# Fitting a two-helix minibinder to a DUF1365 protein

The chemical problem at this site was how to cover a long, greasy surface, rich in aromatic rings, while also accommodating the arginines around its edges. The target was a DUF1365 domain-containing protein from Pseudomonadota, possibly a single domain of it, and the binder had 66 residues. Every structure and outcome here was computed, and none was measured.

Target sequence: MKSRLYIGSLRHRRHTPREHAFKYRVFMPYLRLDEVDAVLGLSRLWSRSRFAPASFCRDDFLGDPAKPLDAEVRRRITEETGATPAGPIYVLANLRYFGMGMNPIICYYCFSEDESRLEYLVAEVTNTPWDERHSYVLSAEPGQRVLRQDFPKTFHVSPFNPMDMEYSWRSNVPGERLAIHLENHRDGERVFDATLALEAEPITAASLRGILWRFPLMTAKVAGAIYWQALKLFIKRIPYHPHPGTSLQSGAP

Starting binder: NEEIKKLIEMNKEIVLRFEAMILYLEVMKKDIGEKADKIQKAINMDKSMKAMHEQRIKELEEKLAQ

Folding the sequences together gives this model.
Amino acid sequence: MKSRLYIGSLRHRRHTPREHAFKYRVFMPYLRLDEVDAVLGLSRLWSRSRFAPASFCRDDFLGDPAKPLDAEVRRRITEETGATPAGPIYVLANLRYFGMGMNPIICYYCFSEDESRLEYLVAEVTNTPWDERHSYVLSAEPGQRVLRQDFPKTFHVSPFNPMDMEYSWRSNVPGERLAIHLENHRDGERVFDATLALEAEPITAASLRGILWRFPLMTAKVAGAIYWQALKLFIKRIPYHPHPGTSLQSGAP
Amino acid sequence: NEEIKKLIEMNKEIVLRFEAMILYLEVMKKDIGEKADKIQKAINMDKSMKAMHEQRIKELEEKLAQ
């Protein structure tokens, strides 16, 4: 299989209002779109089921969910460039884990038919909580090794960031190693940056089975969020008792 | 009725998430071997939470039928 797991570290640095930095271990699937079902078939933990421990949900990806993802990626490239891309497409993204997914950016890499070079990158960004998606198509020059995309300041990645921020994304072409650097700026000053430094590992039944407990911070966060949601639903159960307003209306008009 | 239907859906989603956590923990217990007792306690807790939400769904469905 040509699909891989990228494993490595993510370093976050916030420069304002105060300097604050942290680093943790991460993984990201890098899936050739025609291999997805073969990959998911290697482990009971991975499936297309919406709430599996690791889930490839078509709804989370580019275009019309009723259409194949590879067709929608090719259509998007054709819309922008007029070309008819025919080579294999890889997606770099997190899946939904325990029914919870977060991909501020999803990258689709379209290679030449012989896979010797990258031809196109489609970067899909999601503006939460509005759940609006925007995509950018880059045509790669022959021999190009660094991919660059700037996002306009009217595009939000998080509802807590001011609208006056600008985002800058940089990456090499995926190979044995993958490095991605994201910055955001306000009035020319860097507010935040993140660096993702990853190495490719083969996908096997054992690696898919074990990956979720090799990264305990992500798993612990997801488990905590599920218990918090369960607690909120338990609290809401209390408000379904009879409405006290019926007794208060006895004194009206 | 729309609020009751929304709460039923929210509880069903939580049940499915606990099912995924239980599956993950069962695989982890077999694969790691160490701390099997702690992992089994987490499985039992998740099963209890799942059952609580299943009971809530039943109560809400009975309300909706009225």
């Amino acid at each position: 299989m040509k699909s891989r797991l990228y494993i490595g570290s993510l370093r976050h640095r916030r420069h304002t209002p105060r300097e604050h930095a942290f680093k943790y271990r991460v993984f990201m699937p890098y899936l050739r779109l025609d291999e997805v079902d073969a990959v998911l078939g290697l482990s009971r933990l991975w499936s297309r089921s919406r709430f599996a421990p690791a889930s490839f949900c078509r709804d989370d990806f580019l275009g019309d969910p009723a259409k194949p993802l590879d067709a929608e990626v090719r259509r998007r490239i054709t819309e922008e460039t007029g070309a008819t891309p025919a080579g294999p497409i890889y997606v770099l993204a997190n899946l939904r884990y325990f029914g919870m997914g977060m991909n501020p950016i999803i990258c689709y890499y379209c290679f030449s038919e012989d896979e010797s070079r990258l031809e196109y990158l489609v970067a899909e960004v999601t503006n939460t909580p509005w759940d609006e998606r925007h995509s950018y198509v880059l045509s790669a020059e022959p021999g190009q090794r660094v991919l660059r995309q700037d996002f306009p300041k009217t595009f939000h990645v998080s509802p807590f960031n001011p609208m006056d921020m600008e985002y800058s994304w940089r990456s090499n072409v995926p190979g044995e190693r993958l490095a991605i650097h994201l910055e955001n700026h306000r009035d020319g000053e860097r507010v935040f940056d993140a660096t993702l430094a990853l190495e490719a590992e083969p996908i096997t039944a054992a690696s898919l089975r074990g990956i979720l407990w090799r990264f305990p911070l992500m798993t612990a966060k997801v488990a905590g969020a599920i218990y918090w949601q369960a607690l909120k639903l338990f609290i809401k159960r209390i408000p379904y008792h009879p409405h006290p307003g019926t007794s208060l209306q006895s004194g009206a008009p | 009725n729309e609020e009751i239907k929304k709460l039923i859906e929210m509880n069903k989603e939580i049940v499915l998430r606990f099912e995924a956590m239980i599956l993950y923990l069962e695989v982890m217990k077999k694969d790691i071997g160490e701390k099997a007792d702690k992992i089994q306690k987490a499985i039992n807790m998740d099963k209890s939470m799942k059952a609580m939400h299943e009971q809530r769904i039943k109560e809400l469905e009975e309300k909706l039928a009225q």

Each mutant was made by swapping binder residues in the running best, and was then compared with it.

## The first helix and the connecting loop

The first mutant was E3F+F18W. Binder Glu3 had no stable partner, while Phe18 lay against target Ile226, Tyr227 and Ala230. The pair was computed to be unfavorable, and the binder could not be placed reliably. Tryptophan may have been too bulky for that spot, although the Glu3 swap could also have contributed.

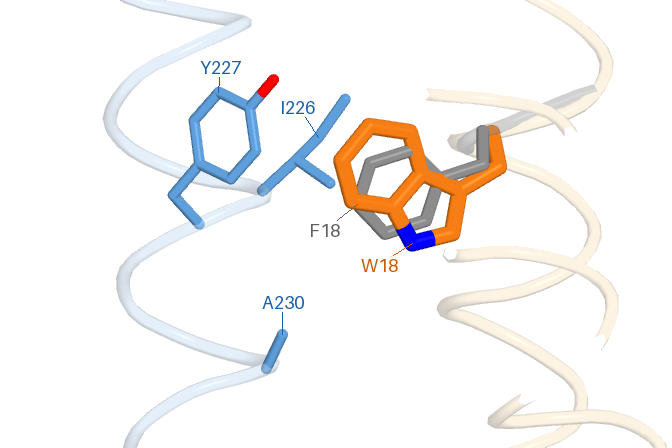
F18W beside target Ile226, Tyr227 and Ala230, with the old side chain in gray, the new one in orange and target residues in blue. Throughout, dashed lines are the polar contacts of just the one model drawn; the text goes by what most predictions agree on, which may be fewer bonds.

L16I changed a leucine that rested on target Phe51. The computed effect was neutral, so the starting design stayed. Isoleucine reached target Arg50 as well as Phe51, and binder Glu19 met Phe51 as Glu13 and Arg17 left it. These gains and losses probably offset one another.

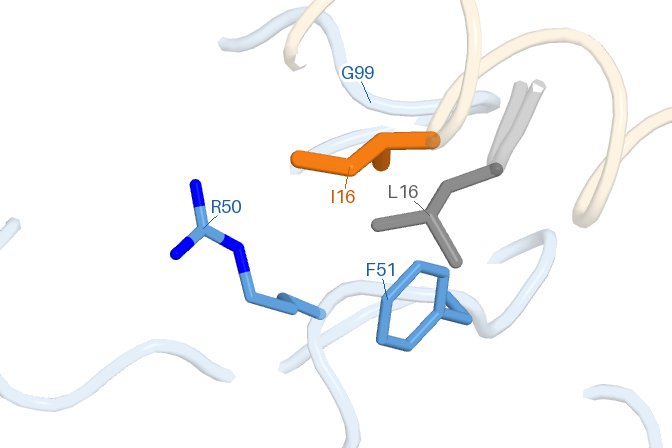
L16I with target Arg50, Phe51 and Gly99.

In D31Q+L60W, binder Asp31 had formed a salt bridge with target Arg209 and touched Trp213, whereas binder Leu60 had no lasting contact. This mutant was computed to be strongly unfavorable, with no dependable bound arrangement. Losing the charge pair was a plausible cause, but its effect could not be separated from that of the added tryptophan.

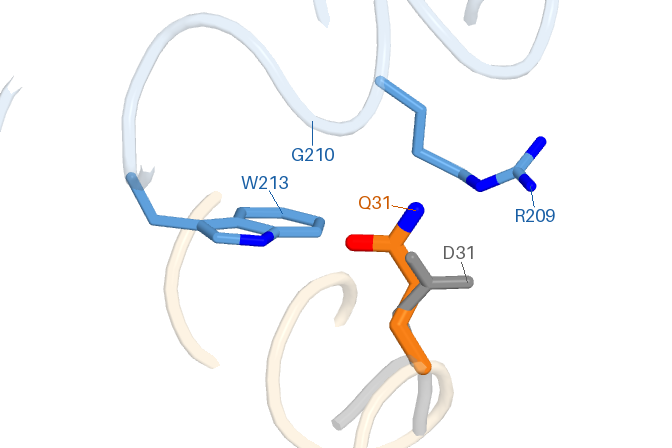
D31Q overlaid on the earlier design's pose, with target Arg209, Gly210 and Trp213.

I32F replaced a loop isoleucine that leaned on target Trp213. The swap was computed to be favorable and became the running best. Phenylalanine kept the same partner, so the likely benefit was a better fit between its flat ring and the broad indole.

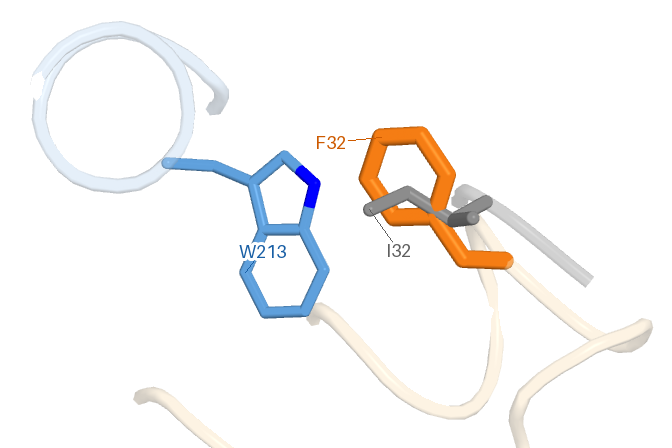
I32F next to target Trp213.

Next came Y24Q+F32I+E59D. Binder Tyr24 had nestled among target Pro53, Phe98, Leu212 and Trp213, hydrogen bonding to the Trp213 backbone. Binder Phe32 also touched that tryptophan, and Glu59 paired with target Arg237. The combination was computed to be very unfavorable and gave no trustworthy pose. Removing two rings from one hydrophobic patch probably hurt, and the shorter acid may have added to the cost.

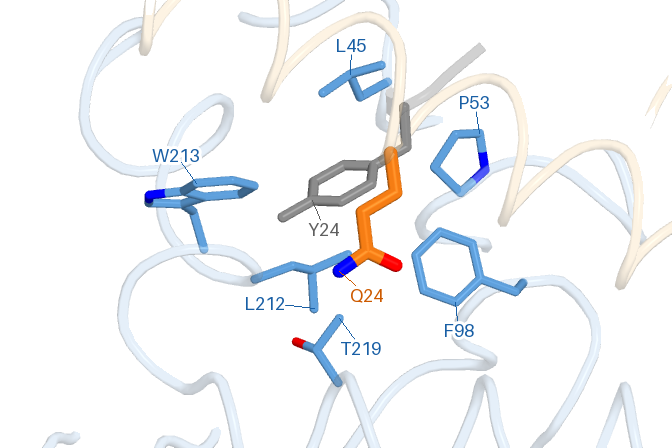
Y24Q superimposed on the earlier design's pose, among target Leu45, Pro53, Phe98, Leu212, Trp213 and Thr219.

## The arginine rim and the hydrophobic center

V27E+K35L+H53F spanned both helices and the loop. Binder Val27 had contacted target Leu45 and Arg209, Lys35 had grazed target Trp213, and His53 had sat on target Ala230 and Leu233. The computed result was unfavorable. Glu27 gained a salt bridge to target Arg44, Phe53 kept the histidine's partners, and Leu35 found none. However, binder Tyr24 lost its hydrogen bond and its contact with target Pro53, which suggested that the new charge pair did not make up for a disturbed fit nearby.

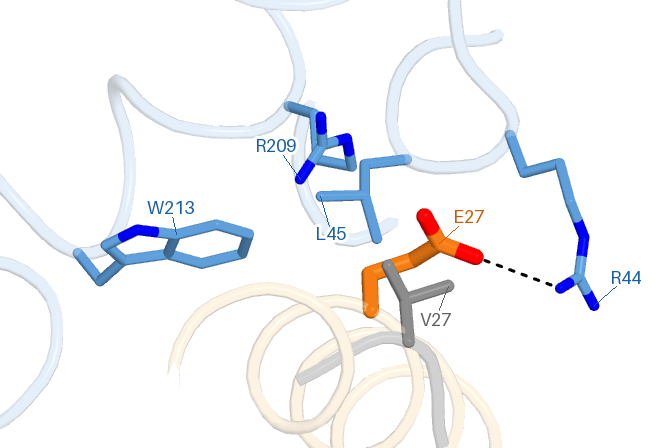
V27E with target Arg44, Leu45, Arg209 and Trp213.

Before E13Q+F32V+M49F, binder Glu13 bridged to target Arg50 and touched Phe51, while binder Phe32 and Met49 met target Trp213 and Tyr227, respectively. The mutant was computed to be markedly unfavorable. Gln13 only brushed Arg50, and Phe49 stayed on Tyr227, but neither Val32 nor binder Ile39 held on to Trp213. Uncovering the tryptophan was a likely part of the penalty.

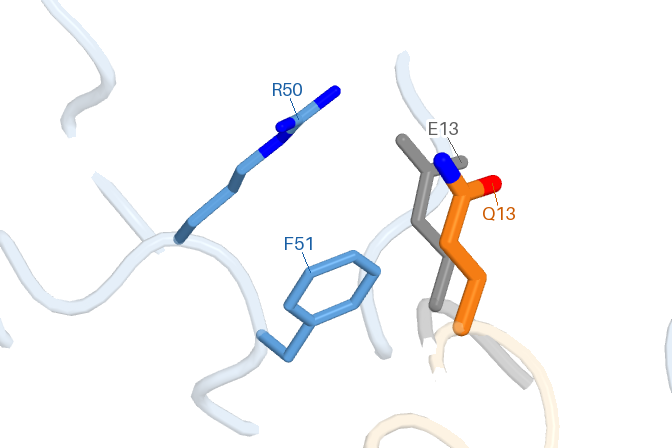
E13Q near target Arg50 and Phe51.

I14M altered a residue lying on target Gln229 and Ala230. It came out neutral in the computation and was not kept. Methionine also reached target Ile226 and Leu233, but contacts around target Phe51 were reshuffled and binder Ala20 left target Pro53, perhaps cancelling any gain.

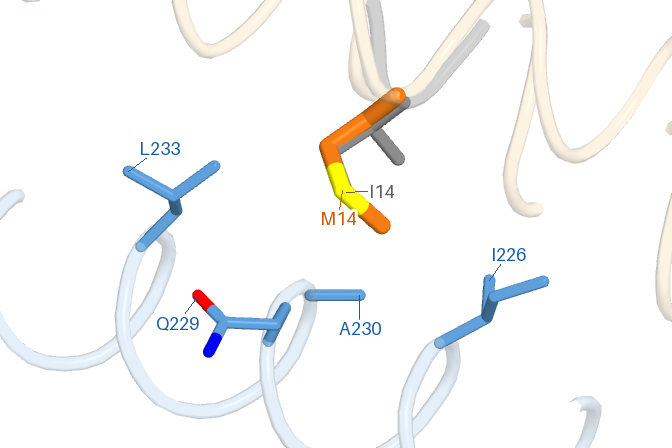
I14M against target Ile226, Gln229, Ala230 and Leu233.

E13K+R56Q changed two binder charges: Glu13, which met target Arg50 and Phe51, and Arg56, which lay against the like-charged target Arg237. Together the swaps were computed to be unfavorable. Lys13 kept Phe51 without the salt bridge, and Gln56 still touched Arg237. Any relief of repulsion there may have been outweighed by the charge reversal near Arg50, or by binder Phe18 slipping off target Ile226.

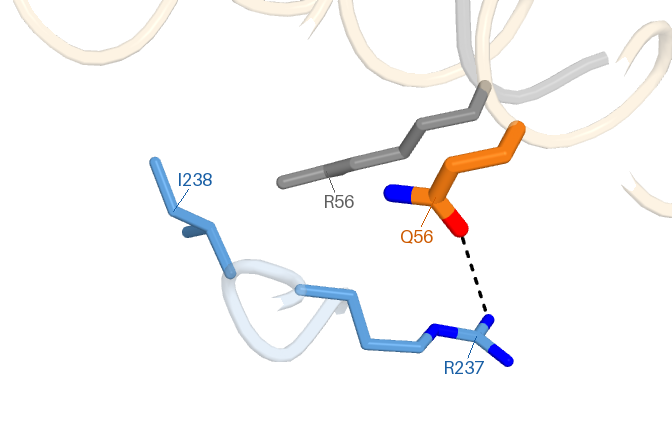
R56Q beside target Arg237 and Ile238.

A20G+M49Q involved an alanine tucked against target Pro53 and Phe98 and a methionine on target Tyr227. The computed outcome was strongly unfavorable. Gln49 retained Tyr227, but Gly20 made only glancing contacts and binder Tyr24 lost its hydrogen bond. Glycine removes a methyl group and tends to destabilize helices, while glutamine is more polar than methionine, so either swap could have loosened the interface.

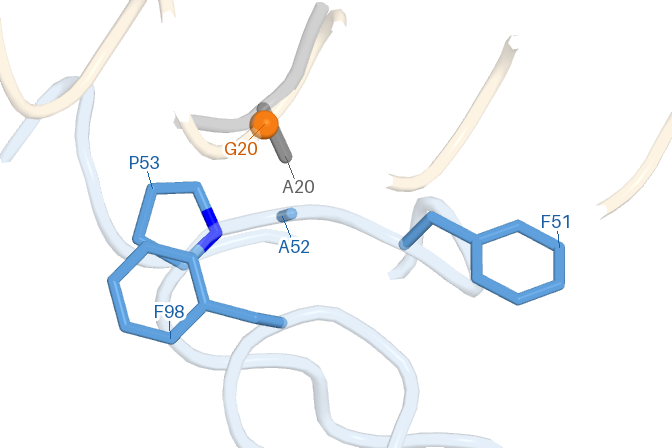
A20G with target Phe51, Ala52, Pro53 and Phe98.

## Between the target's Phe98 loop and Tyr227 helix

M10G+E13G+R17K ran along successive turns of the first helix. Binder Met10 had touched target Leu233, Glu13 had engaged target Arg50 and Phe51, and Arg17 had lain across target Phe51, Met100 and Ile226. This set was computed to be highly unfavorable. Lys17 kept Ile226 and hydrogen bonded to target Gln229, but the glycines offered almost no contact. Lost packing and a floppier helix were reasonable explanations.

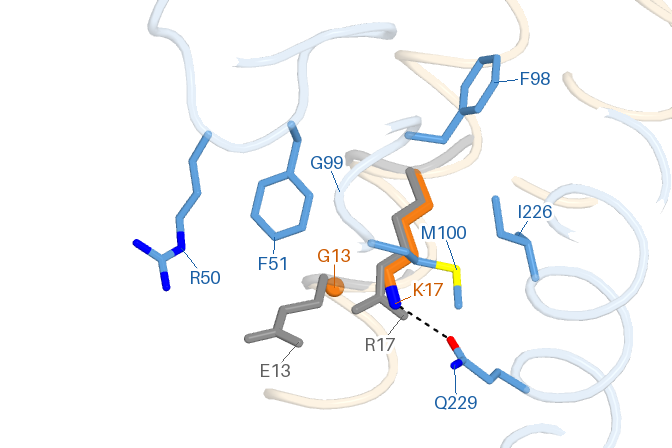
R17K and E13G with target Arg50, Phe51, Phe98, Met100, Ile226 and Gln229.

I14M+L16V+R17S covered a similar stretch. Binder Ile14 had rested on target Gln229 and Ala230, Leu16 on target Phe51, and Arg17 on target Phe51, Met100 and Ile226. The mutant was computed to be favorable, and all three swaps joined Phe32 in the running best. Ser17 hydrogen bonded to the backbone of target Phe98 while still touching Ile226. Met14 added target Ile226 and Leu233, and Val16 added target Arg50. Since I14M alone had been neutral, the serine's bond was an appealing explanation, though the valine or the combination could equally have mattered.

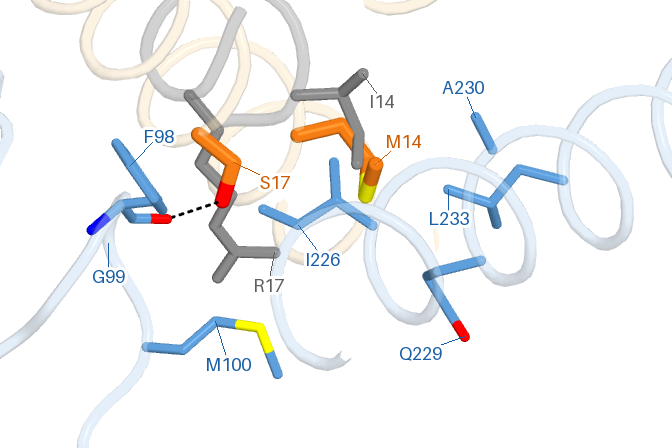
R17S and I14M among target Phe98, Gly99, Met100, Ile226, Gln229, Ala230 and Leu233.

On the second helix, D46V replaced an aspartate that hydrogen bonded to target Tyr227. This single swap was computed to be strongly unfavorable. Valine made no persistent contact, binder Phe18 lost target Ala230, and binder Met21 lost target Phe98 and Ile226. The aspartate probably both satisfied the tyrosine hydroxyl and kept the neighboring hydrophobic residues in register.

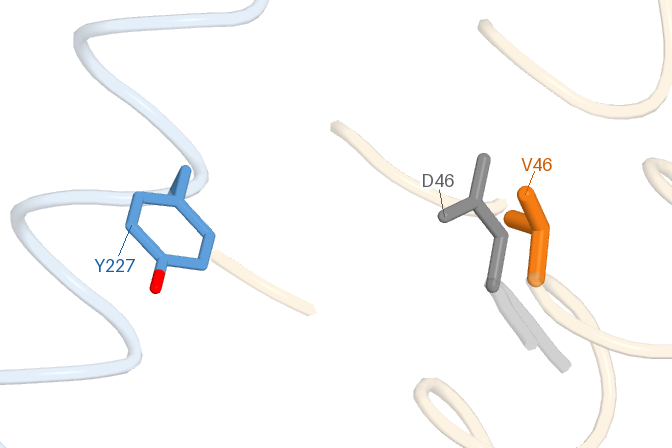
D46V opposite target Tyr227.

## The flanks of the interface

V27D+R56D exchanged a valine that touched target Leu45 and Arg209 and an arginine next to target Arg237. The computation found it very unfavorable, and no clear binding position emerged. Acids near arginines can attract, but aspartate is short, a poor helix former and a bad partner for leucine, which may have counted for more.

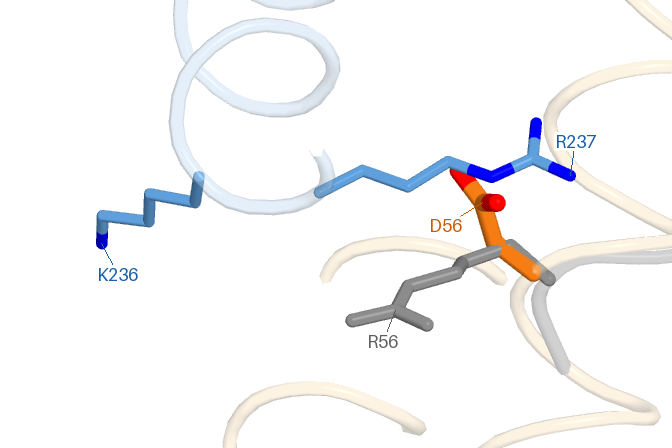
R56D laid over the earlier design's pose, with target Lys236 and Arg237.

In S17I+F18M+D31W, binder Ser17 had bonded to the target Phe98 backbone, Phe18 had covered target Ile226, Tyr227 and Ala230, and Asp31 had paired with target Arg209. The trio was computed to be heavily unfavorable, leaving the binder's placement uncertain. It removed a hydrogen bond donor, a ring and a charge at once, so no single loss could be blamed.

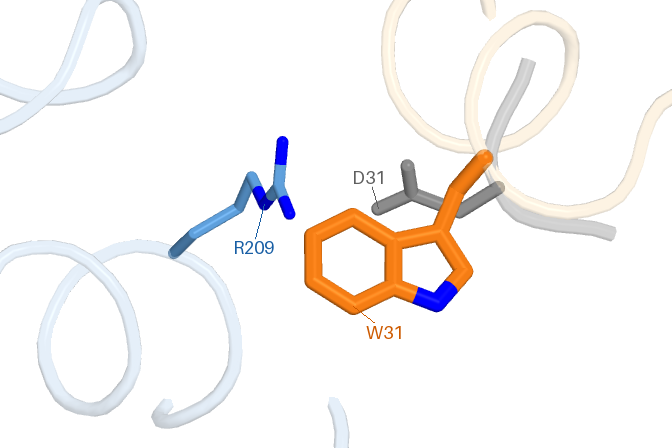
D31W mapped onto the earlier design's pose, beside target Arg209.

E13D+L23I changed a glutamate that by now had no regular partner and a leucine on target Pro53. The pair was computed to be favorable and was carried into the running best. Ile23 touched target Phe51 as well as Pro53, binder Met49 regained target Tyr227, and Asp13 made no steady contact. The branched isoleucine may have fitted this target loop better, although an indirect effect of Asp13 remained possible.

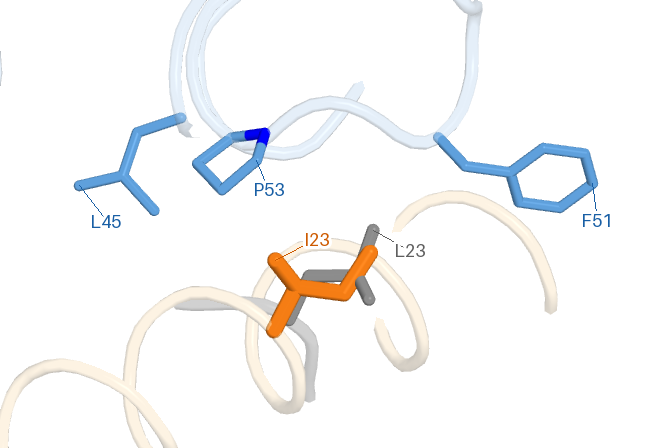
L23I with target Leu45, Phe51 and Pro53.

## The binder's outer and inner faces

E54Q neutralized a second-helix glutamate that did not engage the target. It was computed to make essentially no difference and was not retained. Glutamine found no partner either, which probably explained the indifference.

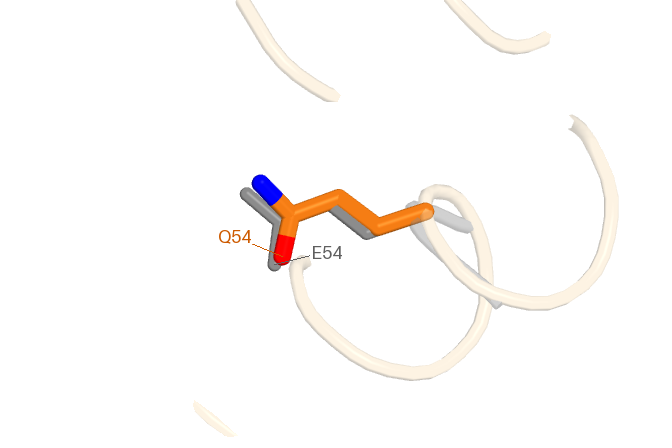
E54Q, with no target residue close enough to be drawn.

V16M+S17R+K35E replaced a valine on target Arg50 and Phe51, a serine that met target Ile226 and the Phe98 backbone, and a loop lysine with no stable contact. The result was computed to be strongly unfavorable. Met16 kept the same partners and Glu35 had none. Arg17 spread over target Phe98, Gly99, Met100 and Ile226 and hydrogen bonded to Gln229, but the backbone bond was gone. This was consistent with a preference for serine here, without isolating it.

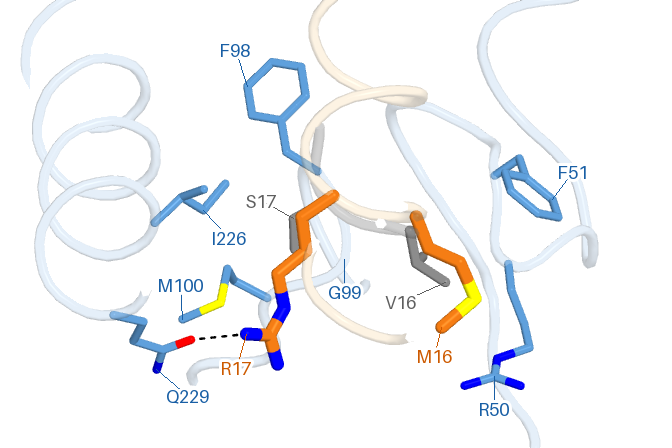
S17R and V16M with target Arg50, Phe51, Phe98, Gly99, Met100, Ile226 and Gln229.

## The whole interface

The best design overall carried E13D+I14M+L16V+R17S+L23I+I32F. It was computed to be far more favorable than the start, and its interface was predicted with confidence.

Final binder: NEEIKKLIEMNKDMVVSFEAMIIYLEVMKKDFGEKADKIQKAINMDKSMKAMHEQRIKELEEKLAQ

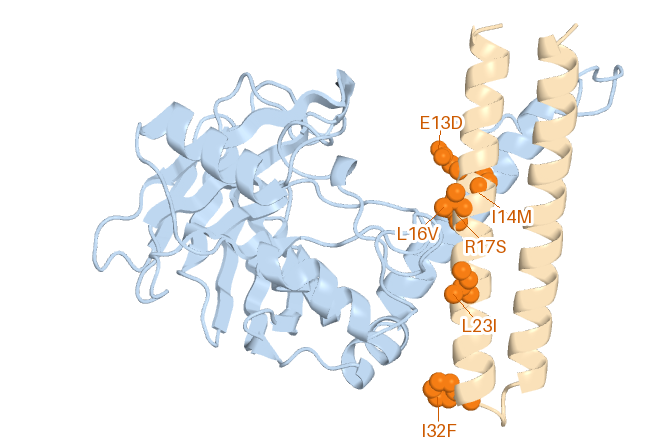
The final complex, with the target in pale blue, the binder in pale orange and side chains that differ from the start as orange spheres.

The predictions favored a continuous hydrophobic face on the first helix. Binder Met10, Met14, Phe18 and Met21 lined the target helix from Ala223 to Leu233, while binder Val16, Ala20, Ile23, Tyr24 and Val27 covered the target loops bearing Leu45, Phe51, Pro53 and Phe98. Single swaps gave the clearest evidence for two features: an aromatic ring at binder position 32 against target Trp213, and a hydrogen bond acceptor, aspartate, at binder position 46 for target Tyr227. Combined swaps suggested a small hydrogen bond donor at binder position 17 for the target Phe98 backbone, and an acid at 31 for target Arg209.

The predictions disfavored mutants that put glycine in the first helix, changed the rings at binder positions 18 or 24, or placed an acid at 27, although each of those swaps came with others. Extra contacts or a new salt bridge were not enough by themselves, and the favored designs refined the packing while keeping the polar anchors of binder Tyr24, Asp31 and Asp46.